Side-chain changes in a minibinder against a Pseudomonas poae LysR substrate-binding domain

Target, the LysR substrate-binding domain-containing protein of Pseudomonas poae: MLGPEALCLHNLLHYRSTSPDFMVWEEWLQVFGKTIANHVPGTVFDSYPLMLQAAVAGHGIALGWRRTAGKLIEEGALVRPCTEYVPLPHAISVYKENGGDERIEVQVLLAWLQEQLST

Starting design, a 93-residue minibinder: GNYQVIPLGANDDPNIPVEMYYDEDEGMLYISLALDRSLEELEEKVDYLAGSLEAFGVKLSSEIEPLGEDLYFLTLRMRSADGSTWEQLRLRF

Co-folded model of the target and the binder:
């Protein structure tokens, strides 16, 4: 079992999200008091599934989300080298701007997403 | 272009990666999410969404990548007939 400081001795696997709010290794390590420059070296992926499969193959340590990485750990495909985790802000609410100009197709999509994200 | 990408978490499990962004130049909305269910169930849910949106002139395509047993990464691509339908969509934490 590794502490967060020891993680930097491994190849860290990065997911290049299209969102600036996605948790990244730099932010994760800063939560646990690890002072690292504005960037953390490692291998970058444009696909979250490919990043996870690289971790399964033993190419490095991925920053994974509980539902996906946790299932792989339960199945024995990954190990969790570190017990620390960062709780993210709670439930993401879909918010449509005010006004009477909402489209029904937007409402259909949002209802569908809410159904898929309920567990 | 004004991309409004809002990261997503589940209502009761904030650790599920969900992404959404709108490509204004192409009029295309992209949504990515990871879901733990059978491929058959996932395909049925996506087909239902596509059929529901077709009535409003929305063209939907999807890509499903396996992550593990009953665990899939879904990418949805949606273009509306008027090209501006998705501009008003905001996601907040």

The site on the target included a strand running from Ser93 to Glu97, a helix bearing Leu109, Trp112, Leu113 and Leu117, and a surface formed by Tyr15, Ser17, Tyr48, Pro49 and Arg67. Nothing was assayed, and every structure and effect on binding is a model's prediction. Each step edited the best binder so far, called the parent, and was compared with it.

1. Y21M and E65D left the modelled interaction about the same. In the binder's second strand, Met21 lay against target Thr18 as the tyrosine had, and in its fourth, Asp65 still met target Pro49. Neither contact appeared to need the original ring or reach. The starting design remained the parent.

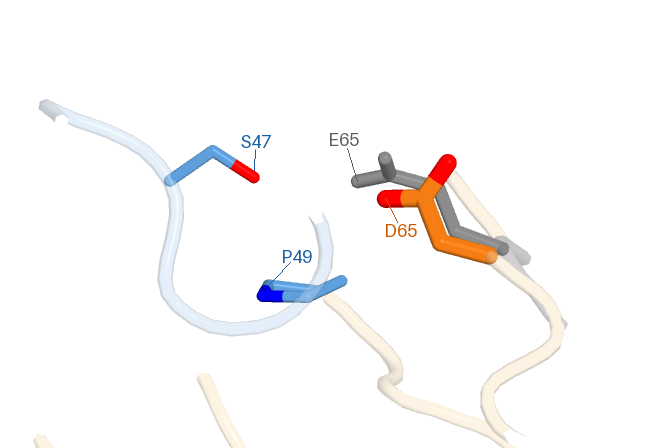
E65D beside target Ser47 and Pro49, with the old side chain gray, the new one orange and target residues blue. Only one of the repeated predictions is pictured each time, with dashes for its possible hydrogen bonds; the discussion ignores those that don't recur across predictions.

2. P7R, G9L and A10F made no appreciable difference and were not kept. These positions, at the end of the binder's first strand and in the following loop, had only grazed target Ala91, Ile92 and Leu117. The larger side chains found no lasting partners.

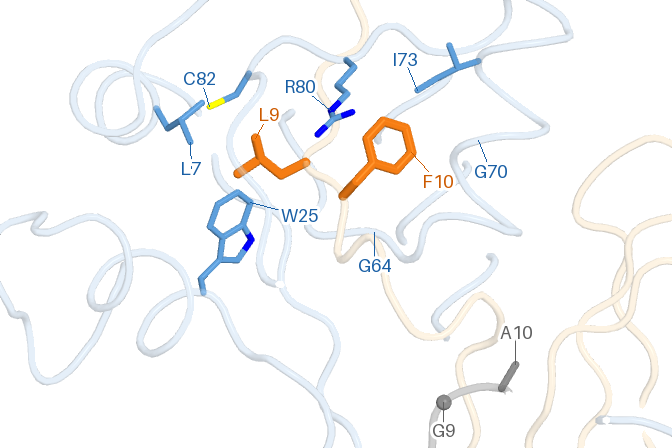
A10F and G9L, with the old binder laid onto the new pose, and target residues including Trp25, Ile73 and Arg80.

3. With P7H, L8F and L71F, the modelled interaction held steady. Binder His7 hydrogen-bonded to target Ser93, Phe8 reached target Val94, Leu113, Gln114 and Leu117, and Phe71, in the fifth strand, added target Arg67 to its partners. Binder Glu19, however, lost its hydrogen bond to target Ser17. The rings were accommodated without net benefit, and the parent stayed.

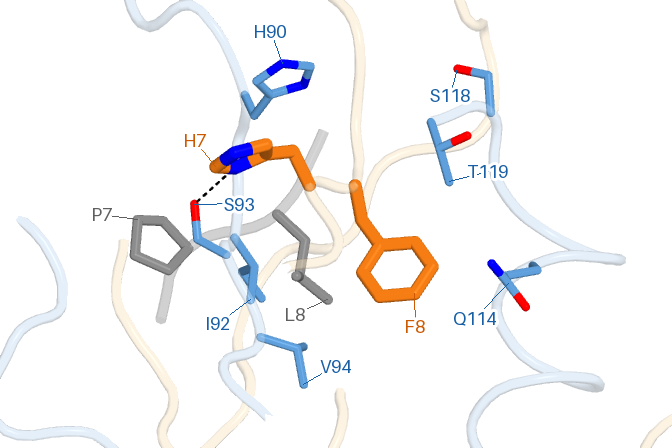
L8F and P7H, with the old binder laid onto the new pose, near target Ile92, Ser93, Val94 and Gln114.

4. E19Q, D36L and L49Q made the modelled interaction much weaker, and the variant, which could not be placed reliably, was discarded. In the parent, Glu19 in the second strand had hydrogen-bonded to target Tyr15 and Ser17, Asp36 in the third had formed a salt bridge with target Arg67, and Leu49 in the helix had covered target Leu109 and Trp112. Two charges and a hydrophobic contact changed together, so the cause could not be assigned.

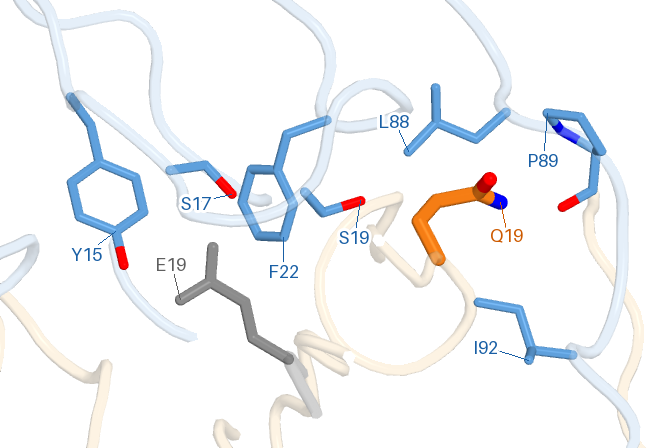
E19Q, with the variant laid onto the earlier pose, near target Tyr15, Ser17 and Phe22.

5. F56N and F73W strengthened the modelled interaction, giving a new parent. Asn56, in the binder's helix, stayed against target Ile104 and Glu105, where a polar group may suit the neighbouring carboxylate. Trp73, in the fifth strand, kept target Tyr48 and Pro49, and its broader ring plausibly covered them better. Binder Leu74 also gained target Trp112, and Leu91 gained target Ile92. Neither edit was tested alone.

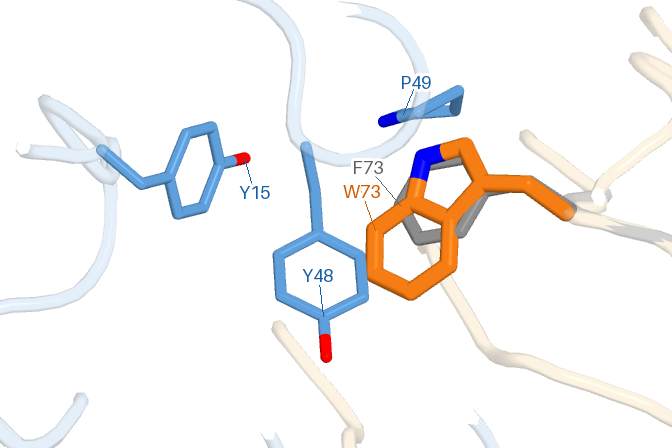
F73W with target Tyr15, Tyr48 and Pro49.

6. After P14G and L53E, the modelled interaction was essentially unchanged. Glycine gave up most of the binder loop's contact with target Leu88. In the helix, Glu53 kept the leucine's contacts with target Glu105 and Val108 and hydrogen-bonded to the backbone of target Leu109. Position 53 thus tolerated a charge, but neither edit was retained.

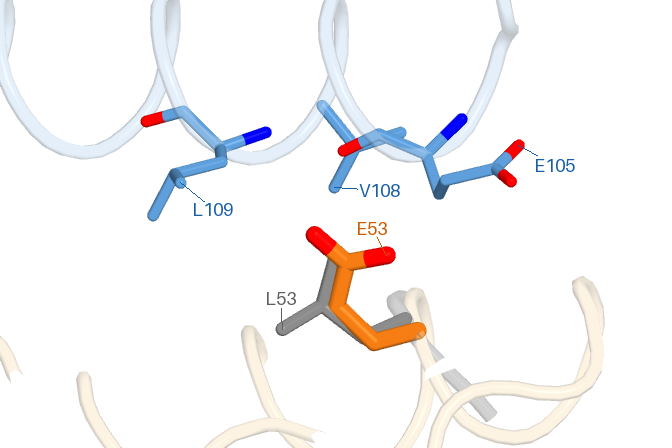
L53E with target Glu105, Val108 and Leu109.

7. Q4D and R90Y had no clear effect and were set aside. Binder Asp4, in the first strand, added a salt bridge to its backbone pairing with target Lys96, while Tyr90, in the sixth, preserved the pairing with target Tyr95. Such bonds use main-chain atoms, which probably explains the tolerance.

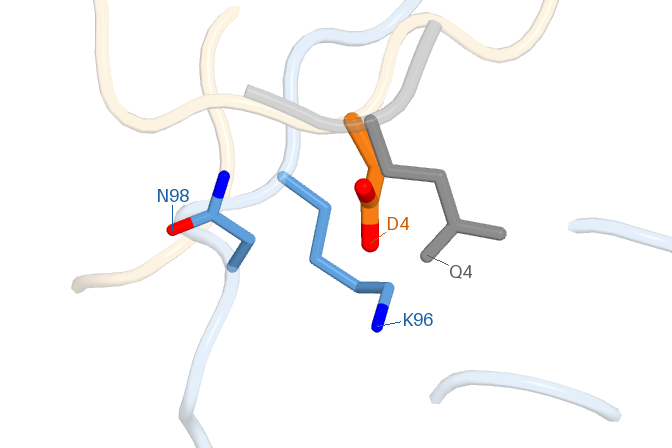
Q4D with target Lys96 and Asn98.

8. Q4N and L29M left the modelled interaction where it was, and the parent with it. Binder Asn4 kept the backbone bond to target Lys96 and added a hydrogen bond to target Asn98. In the third strand, Met29 lost the leucine's faint contact with target Leu109. A second new polar contact at position 4 had brought no evident gain.

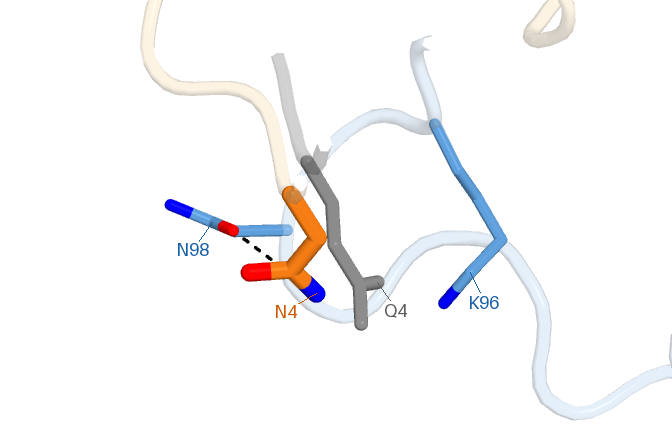
Q4N with target Lys96 and Asn98.

9. Under L8D and R90E, the modelled interaction grew weaker, and both were dropped. In this parent, Leu8 had paired with the backbone of target Ile92 and nestled among target Val94, Leu113 and Leu117. The binder now shifted: Asp8 formed a salt bridge with target Arg66, and Glu90 lost the pairing with target Tyr95. A carboxylate was probably ill suited to the hydrophobic patch, although Glu90 may have contributed.

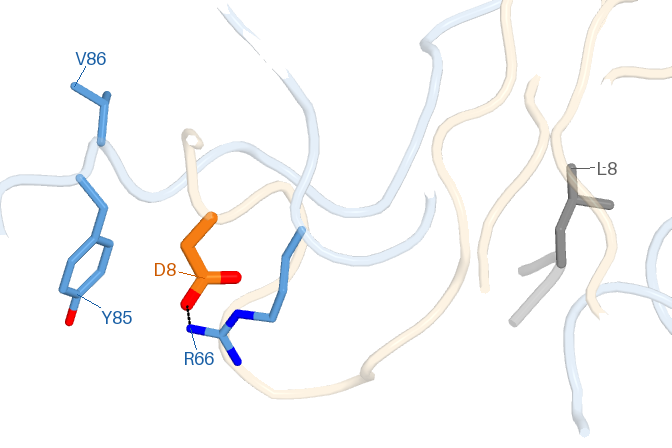
L8D, with the old binder laid onto the new pose, near target Arg66, Tyr85 and Val86.

10. D13A, E19K and L71I weakened the modelled interaction and were not adopted. Ala13 removed the binder loop's salt bridges to target Arg66 and Arg67, while Ile71 kept target Thr68 and Lys71. Binder Lys19 lost the glutamate's hydrogen bonds to target Tyr15, Ser17 and Thr18. Lysine cannot accept such bonds, making it a plausible, though not isolated, cause.

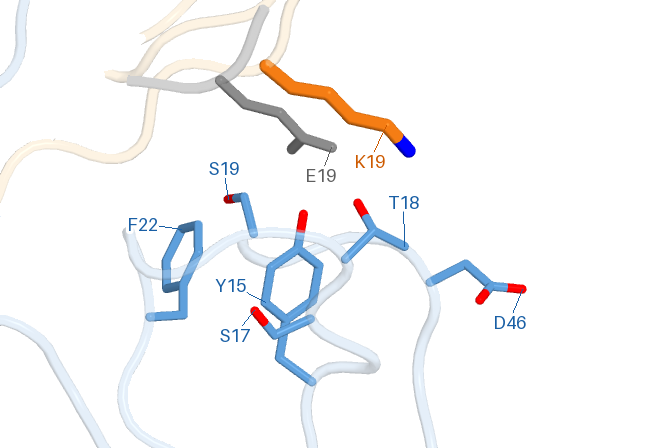
E19K with target Tyr15, Ser17, Thr18 and Phe22.

11. N11A and N56Y produced little change, so the parent stood. Ala11, in the binder's loop, lost contact with target His90, and Tyr56 met target Ile104 and Glu105 as the asparagine had. Since a ring could return here without evident cost, the gain at step 5 may have owed more to Trp73.

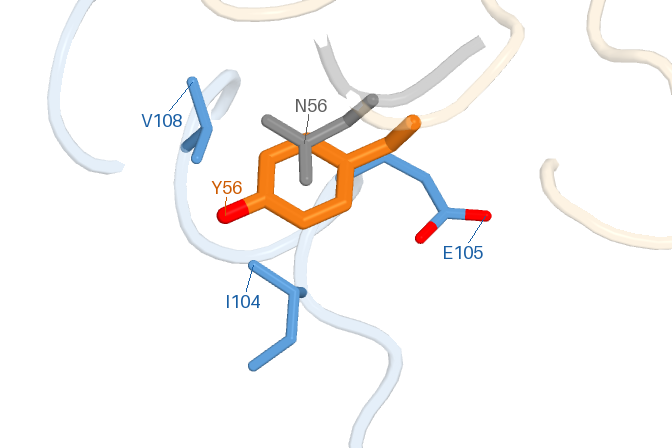
N56Y with target Ile104, Glu105 and Val108.

12. Y3H and L53T neither strengthened nor weakened the modelled interaction, and were not kept. His3, in the binder's first strand, stayed against target Tyr95 and Glu97 but lost the hydrogen bond to the latter and the contact with target Lys96. Binder Thr53 still met target Glu105 and Val108, again suggesting that leucine was dispensable there.

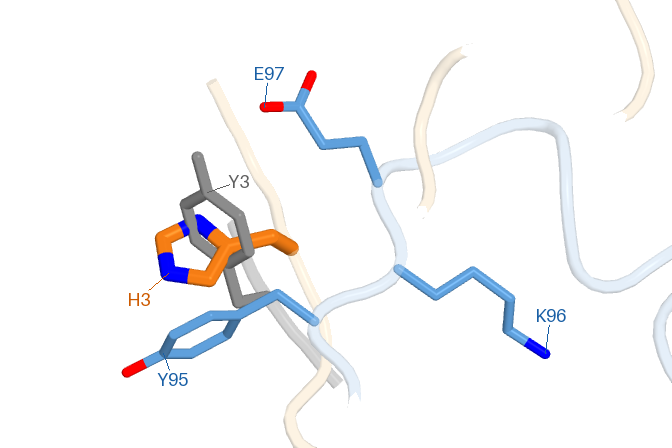
Y3H with target Tyr95, Lys96 and Glu97.

13. With D13A, D36S and L76A, the modelled interaction stayed level and the parent was retained. The binder lost its salt bridges from Asp13 to target Arg66 and Arg67 and from Asp36 to target Lys71, along with the contact between Leu76, in the fifth strand, and target Trp112. All seemed expendable, which pointed away from D13A as the cause at step 10.

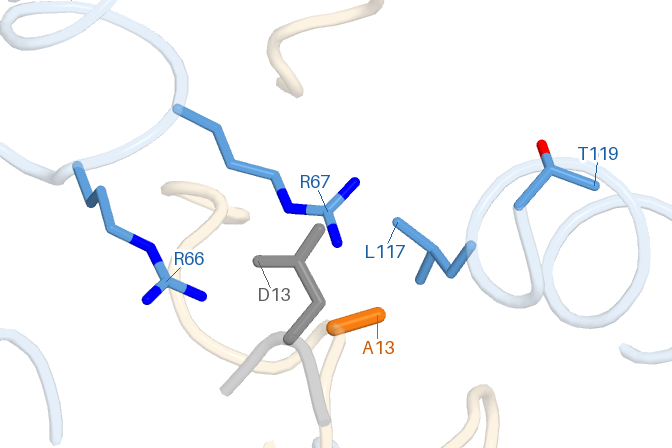
D13A with target Arg66, Arg67, Leu117 and Thr119.

14. I31N and L76K left the modelled interaction far weaker, with no dependable placement, and were rejected. Ile31, in the binder's third strand, had rested on target Leu109 and Leu113, and Leu76 on target Trp112. Because alanine had been tolerated at 76, the likelier problem was placing an amide or a charge against this hydrophobic face, or disturbing the binder's own fold.

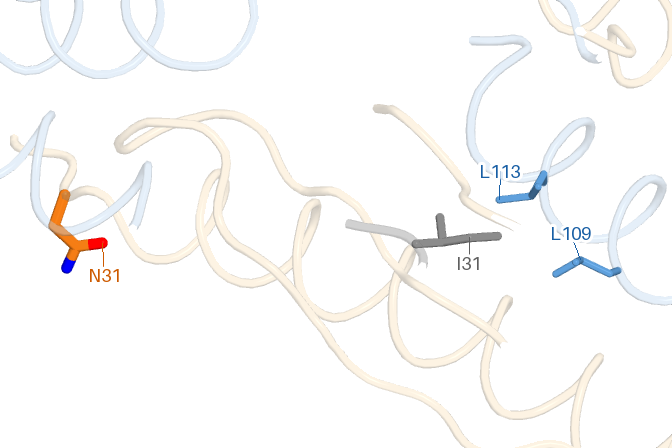
I31N, with the variant laid onto the earlier pose, near target Leu109 and Leu113.

15. L8V and D13N made the modelled interaction stronger, and this variant became the parent. Binder Val8 kept all the leucine's partners and added target Ser93 and Gln114, while neighbouring Gly9 gained a backbone bond to target Ile92. Binder Asn13 gave up the salt bridges to the target arginines. Valine's preference for extended backbones may have helped lengthen the strand pairing, though the two edits were not separated.

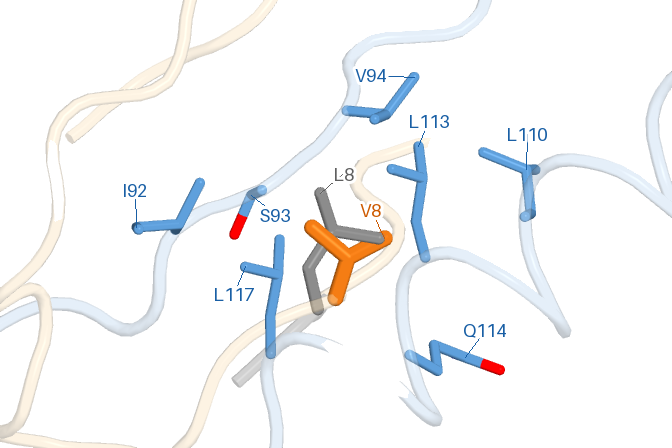
L8V with target Ile92, Val94, Leu113, Gln114 and Leu117.

16. V5S, N11L and L71F greatly weakened the modelled interaction and were not carried forward. Ser5, in the binder's first strand, left target Tyr95 for Gly60 and Ile61, and binder Ile6 lost its backbone bond to target Val94. Binder Leu11 moved onto target Trp65 and Leu88. Phe71 made the same contacts as in step 3, where it was tolerated, so the displaced strand and loop seemed the likelier cause.

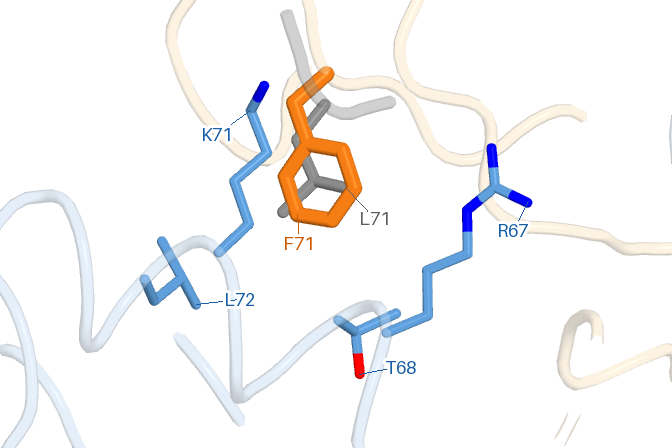
L71F with target Arg67, Thr68, Lys71 and Leu72.

17. N2D and I6V gave a weaker modelled interaction, and the parent was kept. Near the binder's N-terminus, Asp2 still paired with the backbone of target Asn98. Val6 still paired with target Val94 and touched target Lys96 and Leu110. These unchanged contacts did not explain the loss.

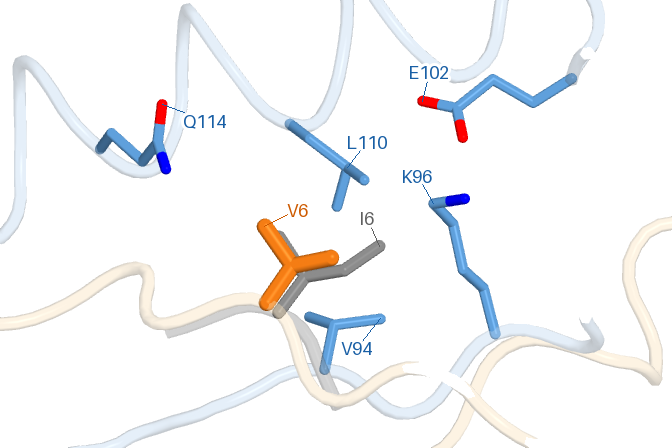
I6V with target Val94, Lys96 and Leu110.

18. With N11P, P14S and V18A, the modelled interaction became stronger, and all three were retained. In the binder's loop, Pro11 only brushed target His90 and Ala91, and Ser14 kept target Ile92 but lost Leu88. Ala18, in the second strand, released target Leu117, which now met binder Leu33 and formed a backbone bond with binder Ala10. The benefit may have come from a reshaped loop, since the edited residues gained little contact themselves.

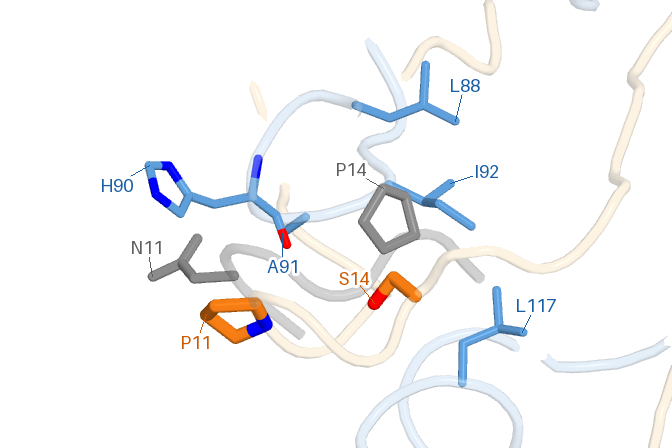
P14S and N11P with target Leu88, His90, Ala91, Ile92 and Leu117.

The design from step 18 was the best overall. It carried L8V, N11P, D13N, P14S, V18A, F56N and F73W, and its interface was predicted with confidence and modelled as much stronger than at the start.

Final design: GNYQVIPVGAPDNSNIPAEMYYDEDEGMLYISLALDRSLEELEEKVDYLAGSLEANGVKLSSEIEPLGEDLYWLTLRMRSADGSTWEQLRLRF

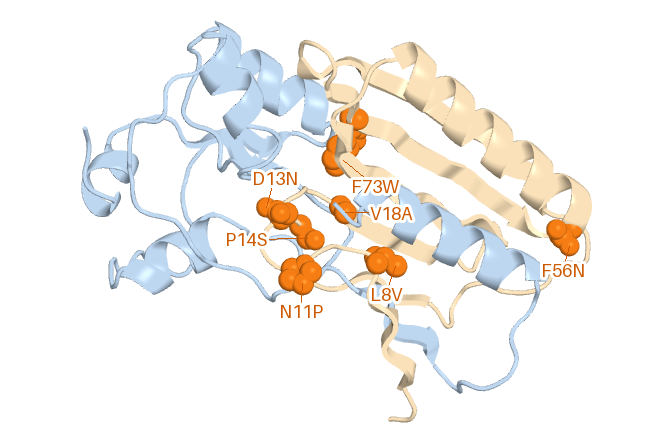
The final complex, with the target pale blue, the binder pale orange and side chains that differ from the start as orange spheres.

For this target, the predictions favored backbone pairing along target Ile92 to Asn98, supplied by binder residues 2 to 9 and 88 to 92. They favored a hydrophobic residue at binder position 8, with valine in the best design, and retention of Val5 and Ile6. The target's helix was best met by nonpolar groups, notably binder Ile31 at Leu109 and Leu49 at Trp112. Elsewhere, the preferred designs held an aromatic ring, Trp73, over target Tyr48 and Pro49, and a hydrogen-bond acceptor, Glu19, at target Tyr15, Ser17 and Thr18.

Binder positions 4, 53 and 56 tolerated varied side chains, and salt bridges from positions 13 and 36 appeared optional. The predictions argued against charged or polar groups at 8, 31 and 49, lysine at 76, serine at 5 and loss of the carboxylate at 19, although each of these was tested only alongside other edits.